Copper(I)-binding protein from Sphingomonadaceae is the target, and the chain used here may be one domain of it. The task is to fit a small three-helix binder onto a mixed surface. One part is greasy, with methionine, leucine and isoleucine side chains on strands. Around it lie polar loops whose backbone groups can form hydrogen bonds, plus an arginine, a tyrosine and a histidine. A binder has to satisfy both kinds of chemistry at once. Every structure and every verdict below is computed, not measured, so whether any of these designs really binds is unknown.

Target sequence: MTPRIALALIAALASPLSAQIARKGSITAADPWSRATSPRANIGAGYVTVRNTSTQPDQLVSATSPRAAKVEIHTMSLDDSIMRMRPLPNGLEIPAGGEASLAPGGNHIMLIGLKSPLKAGERIPATLRFARAGDVRIAFKVVGAGSTVAGVRQGGRQ

Starting binder sequence: DDEEAEQRYQEILSRFQEALESGDEEEAEEAAEEFLKLLKSLPEEMKKRFFKEFFPYYVQYLSYLQ

Structure prediction before any mutation:
Amino acid sequence: MTPRIALALIAALASPLSAQIARKGSITAADPWSRATSPRANIGAGYVTVRNTSTQPDQLVSATSPRAAKVEIHTMSLDDSIMRMRPLPNGLEIPAGGEASLAPGGNHIMLIGLKSPLKAGERIPATLRFARAGDVRIAFKVVGAGSTVAGVRQGGRQ
Amino acid sequence: DDEEAEQRYQEILSRFQEALESGDEEEAEEAAEEFLKLLKSLPEEMKKRFFKEFFPYYVQYLSYLQ
């Protein structure tokens, strides 16, 4: 009798709550995420926090993803209850020693012409191109309906 | 009044999410229009909060607008 079945427990050591940080030179891209899409949607958005530790500004000039026909950098503003979304054809500046937050309701990455719906739990590869730092590879973590932003519980100071 | 606005927002969001899931374009459009109308009646801090929460779903709706 040989009860040597301990190997299955090792497979359960999948990484839990790991922040996703991609780094190239002075650029850090942290916690990229997206919202799961309905079956009929062909447009989604990606969000990420970008920091620049250089003494020189950088520019997020473009992005690509194999999951979308086109990827654009957009901004959204709410001005007097009017939503205004527009592309940033020259990209987004990342201040010297500072950061740019791409988040819902502001700057964001549009995934246009999705080849398949974004499903909760997926990781969507993308490449962010910076004028000075070059290409930074990330993966958007897709969160589902009823989930908090980026898997972080949205705490209740309301 | 704030509790009424919160309840109304949650109703609109629920309708919007269900319409997106089922592909009901007319219902999605109606819910989005009601959301924009609701925003006009809100204090600035509620507008910003609801806008941020609604935004990821609104992006999907753009699929219908071409």

Q: The first candidate carries E21N + F51I + Y64F. Binder Glu21, on helix 1, rests against target Ser38. Phe51, on helix 3, lies against target Met76, Leu78, Met83 and Gly105. Tyr64, near the end of helix 3, just grazes target Arg40. Is this set an upgrade over the starting design for predicted binding?

A: Yes, it's a predicted upgrade, and it becomes the parent sequence. Ile51 meets the same four target residues more lightly, Asn21 brushes Ser38, Pro39 and Arg40, and Phe64 still grazes Arg40. Elsewhere, the backbone of binder Ser22 gains a hydrogen bond to Arg40, and Tyr58 and Val59 now reach Met85, while Leu62 loses its firm contact there. The smaller residue at 51 may let its neighbors settle closer, but the replacements arrive together and share the credit.

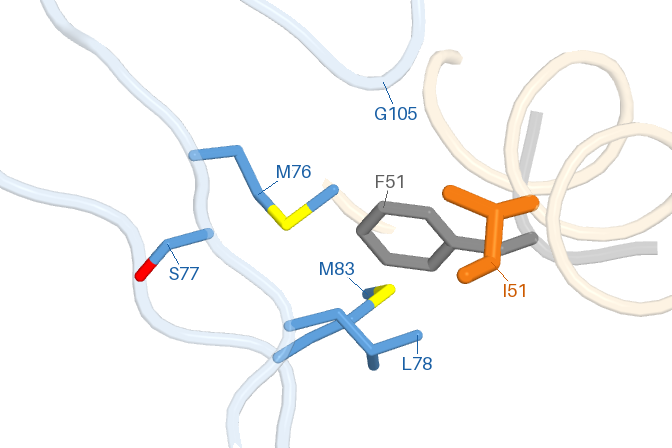
Close-up of F51I, with the old side chain in gray, the new one in orange and target residues Met76, Ser77, Leu78, Met83 and Gly105 in blue. In every panel, a dashed line is a polar contact in that particular model; some don't hold up in repeat predictions, and the text doesn't count them.

Q: Next comes I51L + E53Q + P56K, all on helix 3. Ile51 lightly touches the Met76, Leu78, Met83 and Gly105 patch, Glu53 grazes target Arg153, and Pro56 sits against target Arg35 and Pro104. What does this do to affinity for the target?

A: It is predicted to lower it, by a large margin, so the parent sequence stays. The model no longer settles on a reliable docked arrangement, so there are no new contacts to read. One plausible factor is Lys56, which puts a charged chain where a compact, nonpolar proline was.

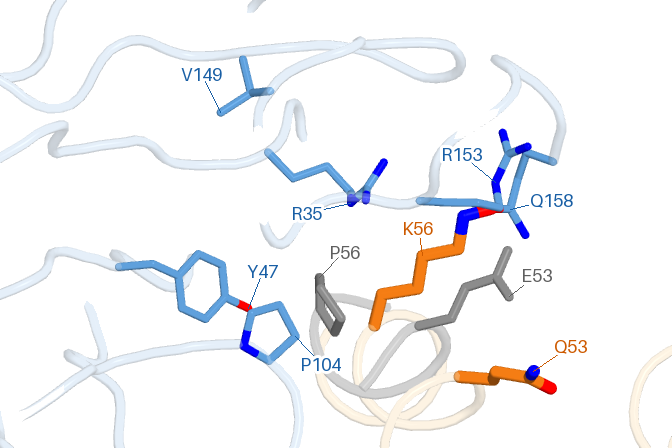
Close-up of P56K and E53Q near target residues Arg35, Tyr47, Pro104, Val149, Arg153 and Gln158.

Q: This candidate is L36M + K47M + I51F. Leu36, on helix 2, packs against target Met83. Lys47, early in helix 3, grazes target Leu78, and Ile51 returns to the phenylalanine of the starting design. Could these replacements weaken the interaction with the target?

A: Yes, they likely weaken it, and the predicted drop is large. The parent sequence is kept. Again no dependable docking emerges. Phe51 docked well enough in the starting design, so it is unlikely to be the whole cause, but nothing here separates the three.

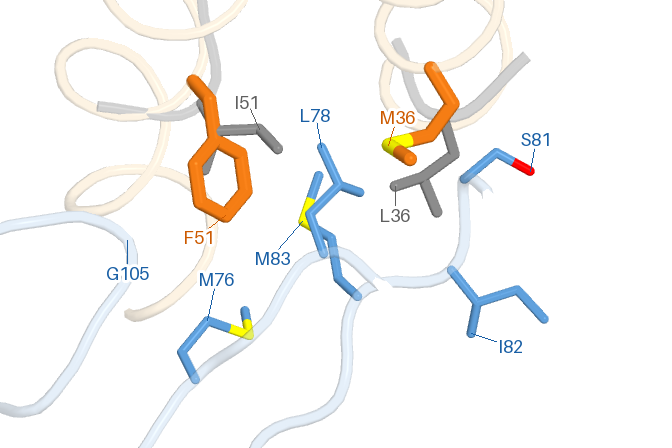
Close-up of I51F and L36M near target residues Met76, Leu78, Ser81, Ile82, Met83 and Gly105.

Q: Now E53R + P56R + S63A. Glu53 grazes target Arg153 and Pro56 packs on Arg35 and Pro104. Ser63, near the end of helix 3, rests on target Ala41, and its side chain hydrogen-bonds to the backbone of Asn42 and Ile43 and to Asn42 itself. Is this an upgrade over the parent sequence for binding?

A: No, it's a predicted downgrade, and a large one, so the parent sequence carries on. The docked arrangement is lost. Alanine's side chain cannot hydrogen-bond, which probably matters at 63, though the two new arginines may contribute as well.

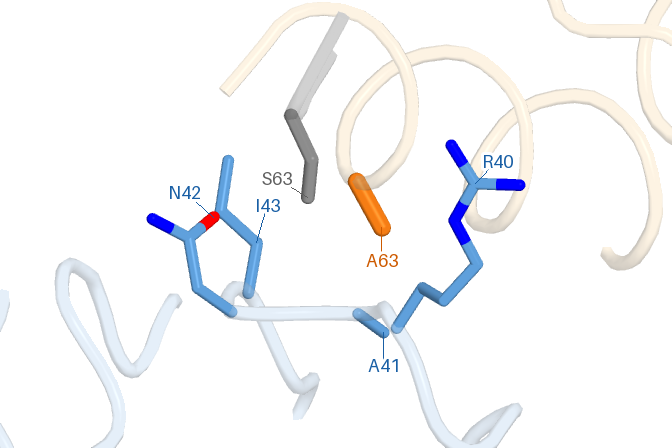
Close-up of S63A near target residues Arg40, Ala41, Asn42 and Ile43.

Q: Consider Q17M + I51V + S63F. Gln17, on helix 1, brushes target Ala145. Ile51 lightly touches Met76, Leu78, Met83 and Gly105, and Ser63 holds its hydrogen bonds to Asn42 and Ile43. What does this do to affinity for the target?

A: It is predicted to lower it plainly, and the parent sequence stays. This time the binder still docks. Met17 packs on target Gly146, Val51 no longer reaches Met83, and Leu62 regains Met85. Phe63 covers Arg40, Ala41 and Asn42 but makes none of serine's hydrogen bonds, and its nonpolar ring probably cannot make up for them.

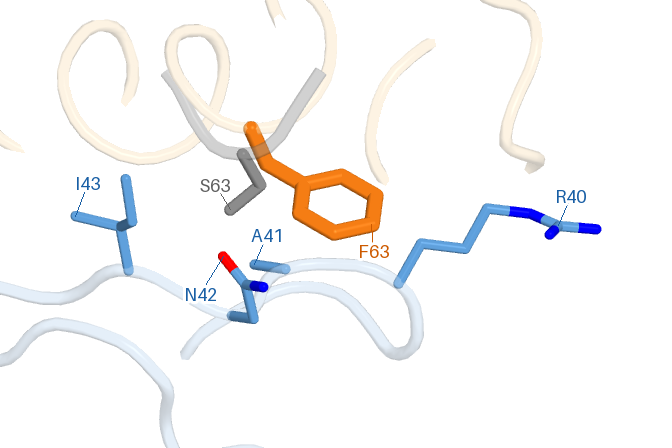
Close-up of S63F near target residues Arg40, Ala41, Asn42 and Ile43.

Q: The next candidate is L36F + F55W + Q66T. Leu36 packs on Met83. Phe55, in the middle of helix 3, is surrounded by target Tyr47, Met76, Met85, Pro104, Gly105 and His108. Gln66, in the tail, leans on target Ile43. Could this weaken the interaction?

A: Yes, it likely weakens it, and by a lot in the prediction, so the parent sequence is unchanged. The local contacts look rich: Phe36 covers Ile82 and Met83, and Trp55 hydrogen-bonds to Tyr47 and adds Met83. But Thr66 makes no lasting contact, Pro56 leaves Pro104, and the backbones of Leu20 and Ser22 lose their hydrogen bonds to Ser38 and Arg40. The added bulk may push the helices out of place.

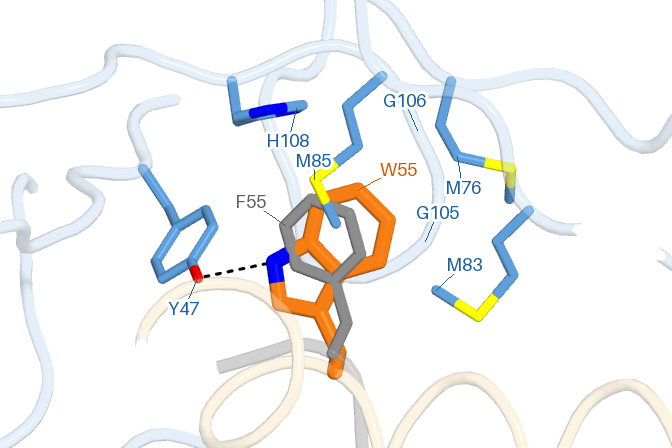
Close-up of F55W near target residues Tyr47, Met76, Met83, Met85, Gly105, Gly106 and His108.

Q: What about R49E + F55H + Y58F, all on helix 3? Arg49 has no lasting target contact, Phe55 fills the pocket around Tyr47, Met76, Met85, Pro104, Gly105 and His108, and Tyr58 packs on Met83 and Met85. Is this an upgrade over the parent sequence for binding?

A: No, it's a sideways move in the prediction, and the parent sequence stays. His55 keeps all of phenylalanine's packing and adds a hydrogen bond to target Tyr47, as a ring that is both aromatic and polar can. Phe58 keeps both methionines, and Glu49 only brushes Gln154. Nearby, Phe35 reaches Met83, Ile51 firms up on Met76, and Pro56 trades Pro104 for Tyr47. The contacts don't show why this adds up to no net gain.

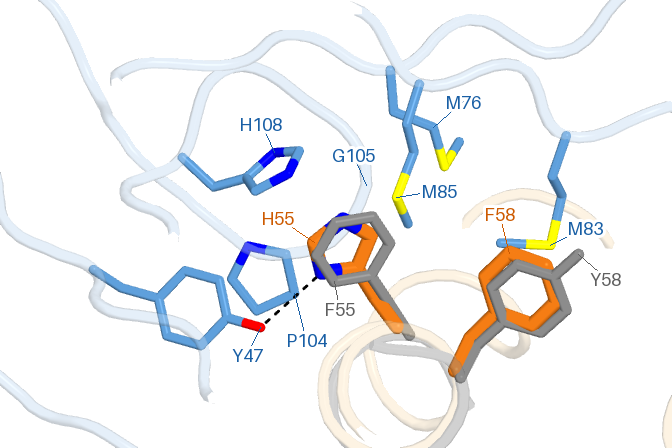
Close-up of F55H and Y58F near target residues Tyr47, Met76, Met83, Met85, Pro104, Gly105 and His108.

Q: Now L36V + K47P + K52G. Leu36 packs on Met83, Lys47 grazes Leu78, and Lys52, also on helix 3, grazes Pro104. What does this do to affinity for the target?

A: It is predicted to lower it greatly, and the parent sequence stands. Val36 rests on Ser81 instead of Met83, Pro47 has no lasting contact, and Gly52 still only grazes Pro104. Proline and glycine both tend to disfavor helices, so helix 3 itself may suffer.

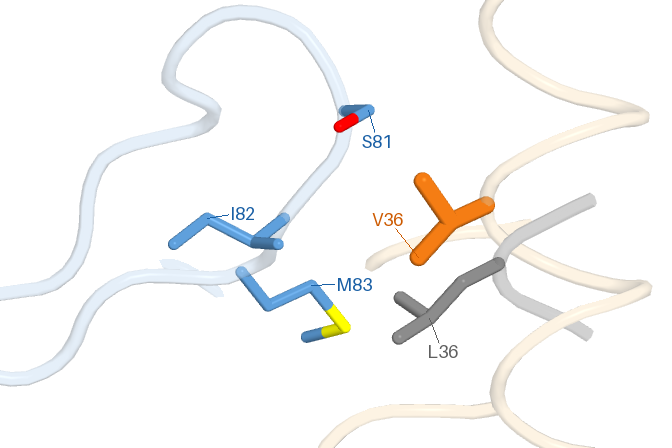
Close-up of L36V near target residues Ser81, Ile82 and Met83.

Q: This candidate is R49I + E53W + Q60Y. Arg49 touches nothing steadily and Glu53 grazes Arg153. Gln60, late in helix 3, packs on target Thr37 and Ala41 while its side chain hydrogen-bonds to the backbone of Ala36 and Ser38. Could these replacements weaken the interaction?

A: Yes, they likely weaken it, with a large predicted loss, and the parent sequence holds. No trustworthy docking remains. Tyrosine is bulkier than glutamine and lacks its amide, so it may not be able to keep those loop hydrogen bonds.

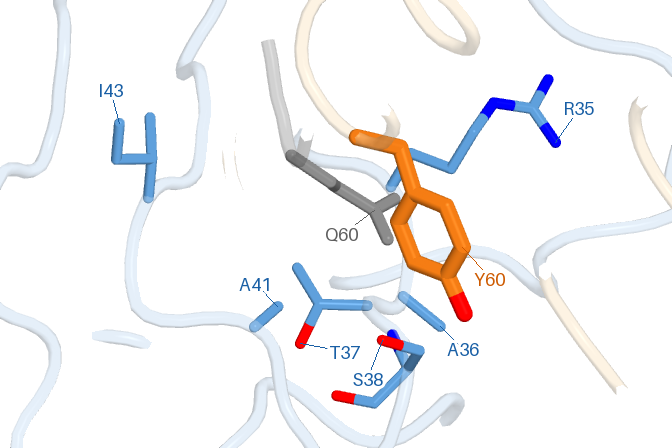
Close-up of Q60Y near target residues Arg35, Ala36, Thr37, Ser38, Ala41 and Ile43.

Q: Take L39I + V59S + S63F. Leu39, on helix 2, packs on target Leu78. Val59, on helix 3, packs on Ile43, Gly44, Ala45 and Met85, and Ser63 makes its hydrogen bonds to Asn42 and Ile43. Is this an upgrade over the parent sequence for binding?

A: No, it's a predicted downgrade, again a large one, and the parent sequence remains. The docked arrangement falls apart. Phe63 still docked in an earlier candidate, so it is probably not the only problem. Ser59, small and polar among mostly nonpolar neighbors, may be another.

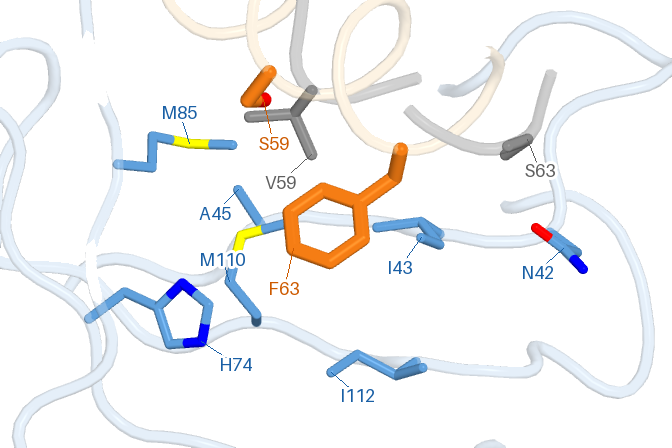
Close-up of S63F and V59S near target residues Asn42, Ile43, Ala45, His74, Met85, Met110 and Ile112.

Q: Here is K40R + R49Y + E53S. Lys40, on helix 2, packs on target Ser81, Arg49 has no steady partner, and Glu53 grazes Arg153. What does this do to affinity for the target?

A: It leaves it about unchanged, by prediction, so the parent sequence stays. Arg40 touches Ser81 only lightly, and neither Tyr49 nor Ser53 finds a lasting contact. Arginine keeps lysine's positive charge, and the other two positions had little contact to lose.

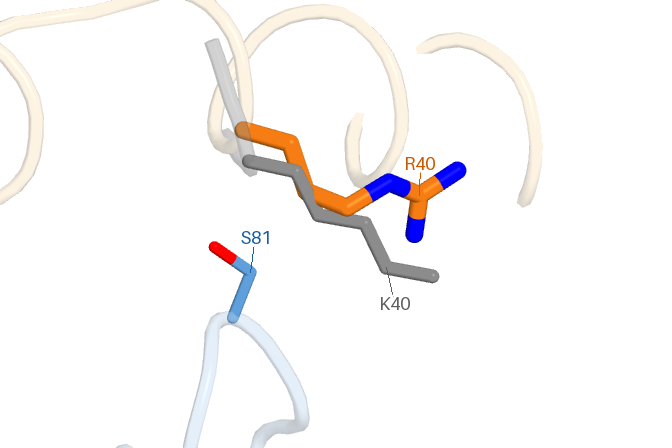
Close-up of K40R near target residue Ser81.

Q: Next is R49E + F54E + F55M on helix 3. Arg49 and Phe54 make no steady target contact, while Phe55 fills the Tyr47, Met76, Met85, Pro104, Gly105 and His108 pocket. Could this weaken the interaction?

A: Yes, it likely weakens it, and the predicted loss is large. The parent sequence is retained, as no reliable docking is left. Glu49 was tolerated in an earlier candidate, so suspicion falls on the other two. Met55 is nonpolar but has no aromatic ring, which may matter here.

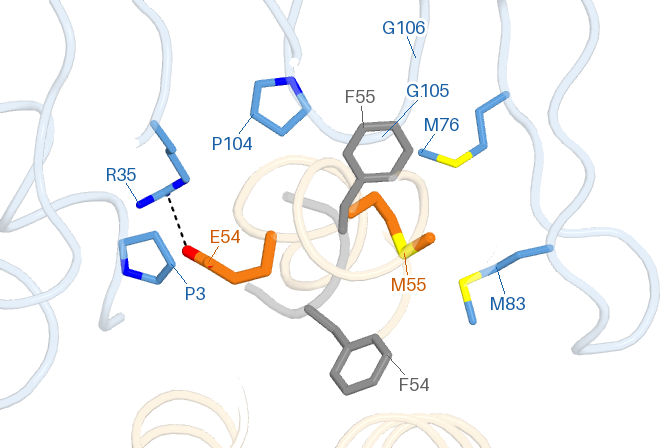
Close-up of F55M and F54E near target residues Pro3, Arg35, Met76, Met83, Pro104, Gly105 and Gly106.

Q: Consider K47Y + K52R + V59K. Lys47 grazes Leu78, Lys52 grazes Pro104, and Val59 packs on Ile43, Gly44, Ala45 and Met85. Is this an upgrade over the parent sequence for binding?

A: No, it's a large predicted downgrade, and the parent sequence stays. The model finds no dependable docking. Lys59 would bring a charge into a mostly nonpolar spot, a likely cost, though the other replacements may add to it.

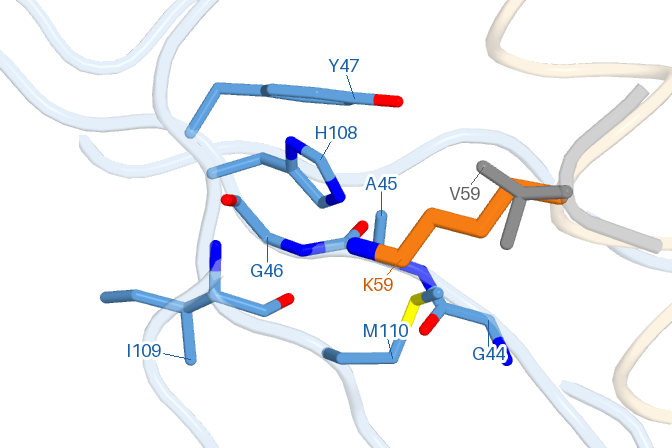
Close-up of V59K, laid onto the parent's pose, near target residues Gly44, Ala45, Gly46, Tyr47, His108, Ile109 and Met110.

Q: Now P56D + Q60I + L62W. Pro56 packs on Arg35 and Pro104, and Gln60 hydrogen-bonds to the backbone of Ala36 and Ser38. Leu62, late in helix 3, lightly touches target Ile43, Met85 and Met110. What does this do to affinity for the target?

A: It is predicted to lower it sharply, so the parent sequence is kept. The docking is lost, even though Asp56 carries a charge opposite to that of target Arg35. Isoleucine's side chain cannot hydrogen-bond, so Ile60 probably gives up the loop contacts.

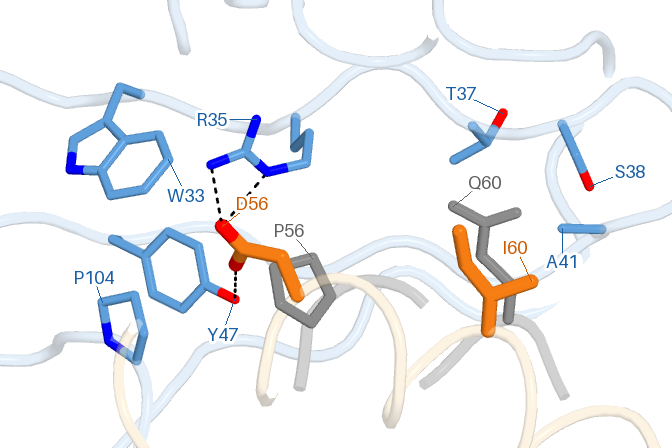
Close-up of P56D and Q60I near target residues Trp33, Arg35, Thr37, Ser38, Ala41, Tyr47 and Pro104.

Q: This one is K52I + F55L + L62F. Lys52 grazes Pro104, Phe55 sits among Tyr47, Met76, Met85, Pro104, Gly105 and His108, and Leu62 lightly touches Ile43, Met85 and Met110. Could it weaken the interaction?

A: Yes, it likely weakens it, by a large predicted margin, and the parent sequence stays. No steady docking survives. Leu55, like Met55 before it, is greasy but not aromatic, which is a possible reason.

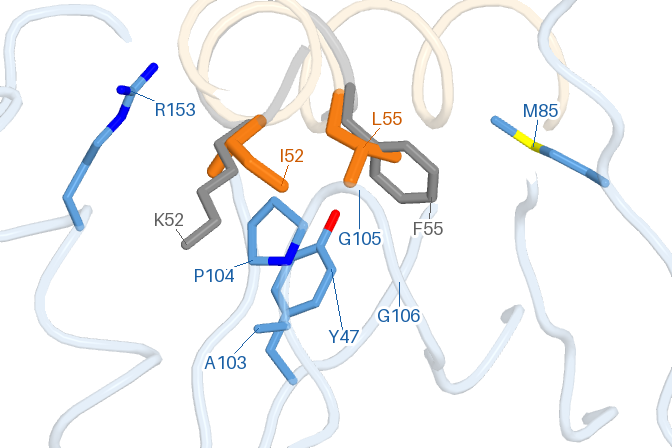
Close-up of F55L and K52I, laid onto the parent's pose, near target residues Tyr47, Met85, Ala103, Pro104, Gly105, Gly106 and Arg153.

Q: Now S22E + L36H + F55H. The backbone of Ser22, on helix 1, hydrogen-bonds to target Arg40. Leu36 packs on Met83, and Phe55 fills its usual pocket. Is this an upgrade over the parent sequence for binding?

A: Yes, it's a predicted upgrade, and it becomes the new parent sequence. His36 packs on Ile82 and its side chain hydrogen-bonds to the backbone of Met83. His55 hydrogen-bonds to Tyr47 and His108, keeps the old packing and adds Met83. Glu22 only grazes Arg40. Phe35 also reaches Met83, Ile51 packs on Met76, and Pro56 swaps Pro104 for Tyr47. Histidine's mix of ring and polarity seems to suit both spots. F55H came out level in other company, so S22E or L36H may matter here, but neither is tested alone.

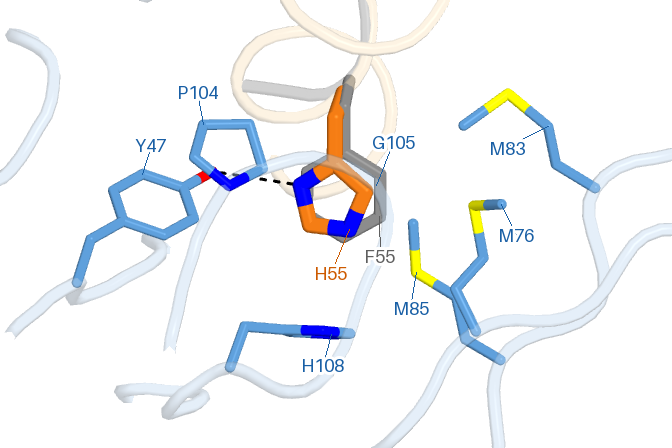
Close-up of F55H near target residues Tyr47, Met76, Met83, Met85, Pro104, Gly105 and His108.

Q: Building on that, H36R + E53T + V59F. His36 packs on Ile82 and hydrogen-bonds to the backbone of Met83, Glu53 now has no steady contact, and Val59 packs on Ile43, Gly44, Ala45, Met85 and Met110. What does this do to affinity for the target?

A: It is predicted to lower it by a large margin, so the parent sequence stays. Arg36 turns to Ser81 and gives up both Ile82 and the Met83 hydrogen bond. Thr53 packs on Thr148, and Phe59 keeps valine's contacts and adds His108. Lys40's backbone gains a hydrogen bond to Ser81, and Ile51 and Phe54 reach Met83. In exchange, His55 loses Met83 and its hydrogen bond to His108, and Phe64 leaves Arg40. The larger Phe59 may crowd His55.

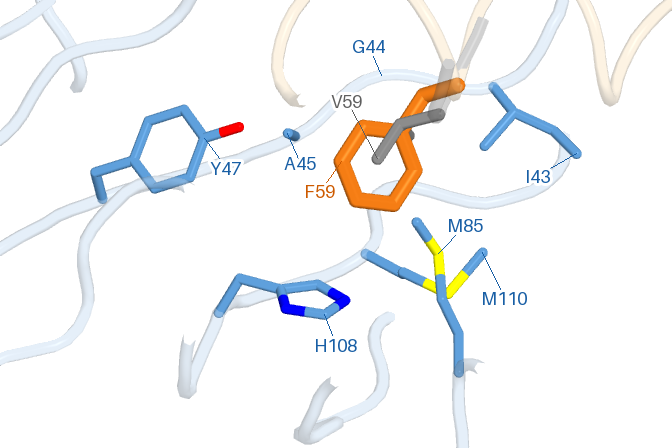
Close-up of V59F near target residues Ile43, Gly44, Ala45, Tyr47, Met85, His108 and Met110.

The best design overall is therefore the one that gained S22E + L36H + F55H on top of E21N + F51I + Y64F. It is predicted to be far better than the starting design.

Final binder sequence: DDEEAEQRYQEILSRFQEALNEGDEEEAEEAAEEFHKLLKSLPEEMKKRFIKEFHPYYVQYLSFLQ

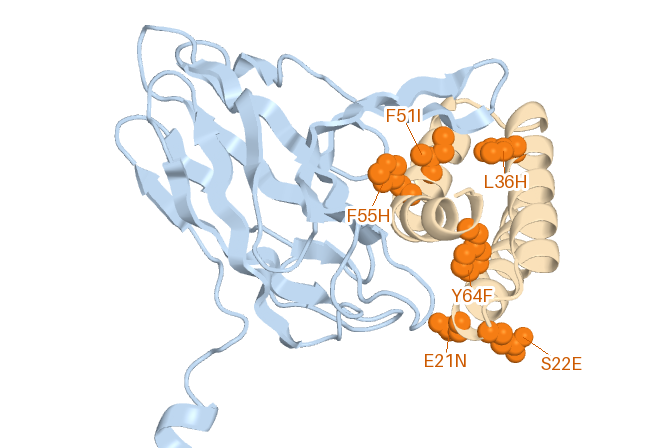
The whole final complex, with the target in pale blue, the binder in pale orange and the side chains that differ from the start as orange spheres.

So what does this target want from a binder? The predictions favor a helix 3 that carries most of the interface. At 55 they favor an aromatic ring of moderate size, ideally one that can also hydrogen-bond to Tyr47 and His108. Histidine does this, while the candidates with tryptophan, methionine or leucine there all fall well behind. At 59 they favor compact, nonpolar valine over serine, lysine or phenylalanine. At 56, proline against Arg35 outlasts every charged substitute tried.

Near the polar loop, they favor side chains that hydrogen-bond to the target's backbone: glutamine at 60 and serine at 63. On helix 2, histidine at 36 pairs packing on Ile82 with a hydrogen bond at Met83, and no candidate with another residue there does better. At 51, isoleucine belongs to the successful sets, though phenylalanine also docked in the starting design. A positive charge at 40 fits beside Ser81, and the final model pairs Lys40 with target Asp80 in a salt bridge.

What the predictions advise against is charge in the greasy patch, extra bulk where the fit is already close, and the loss of hydrogen bonds to the loop. Lys47 and Lys52 also look best left alone, though the reason is unclear. Since replacements were always tested in groups, these are leanings for each position, not proof.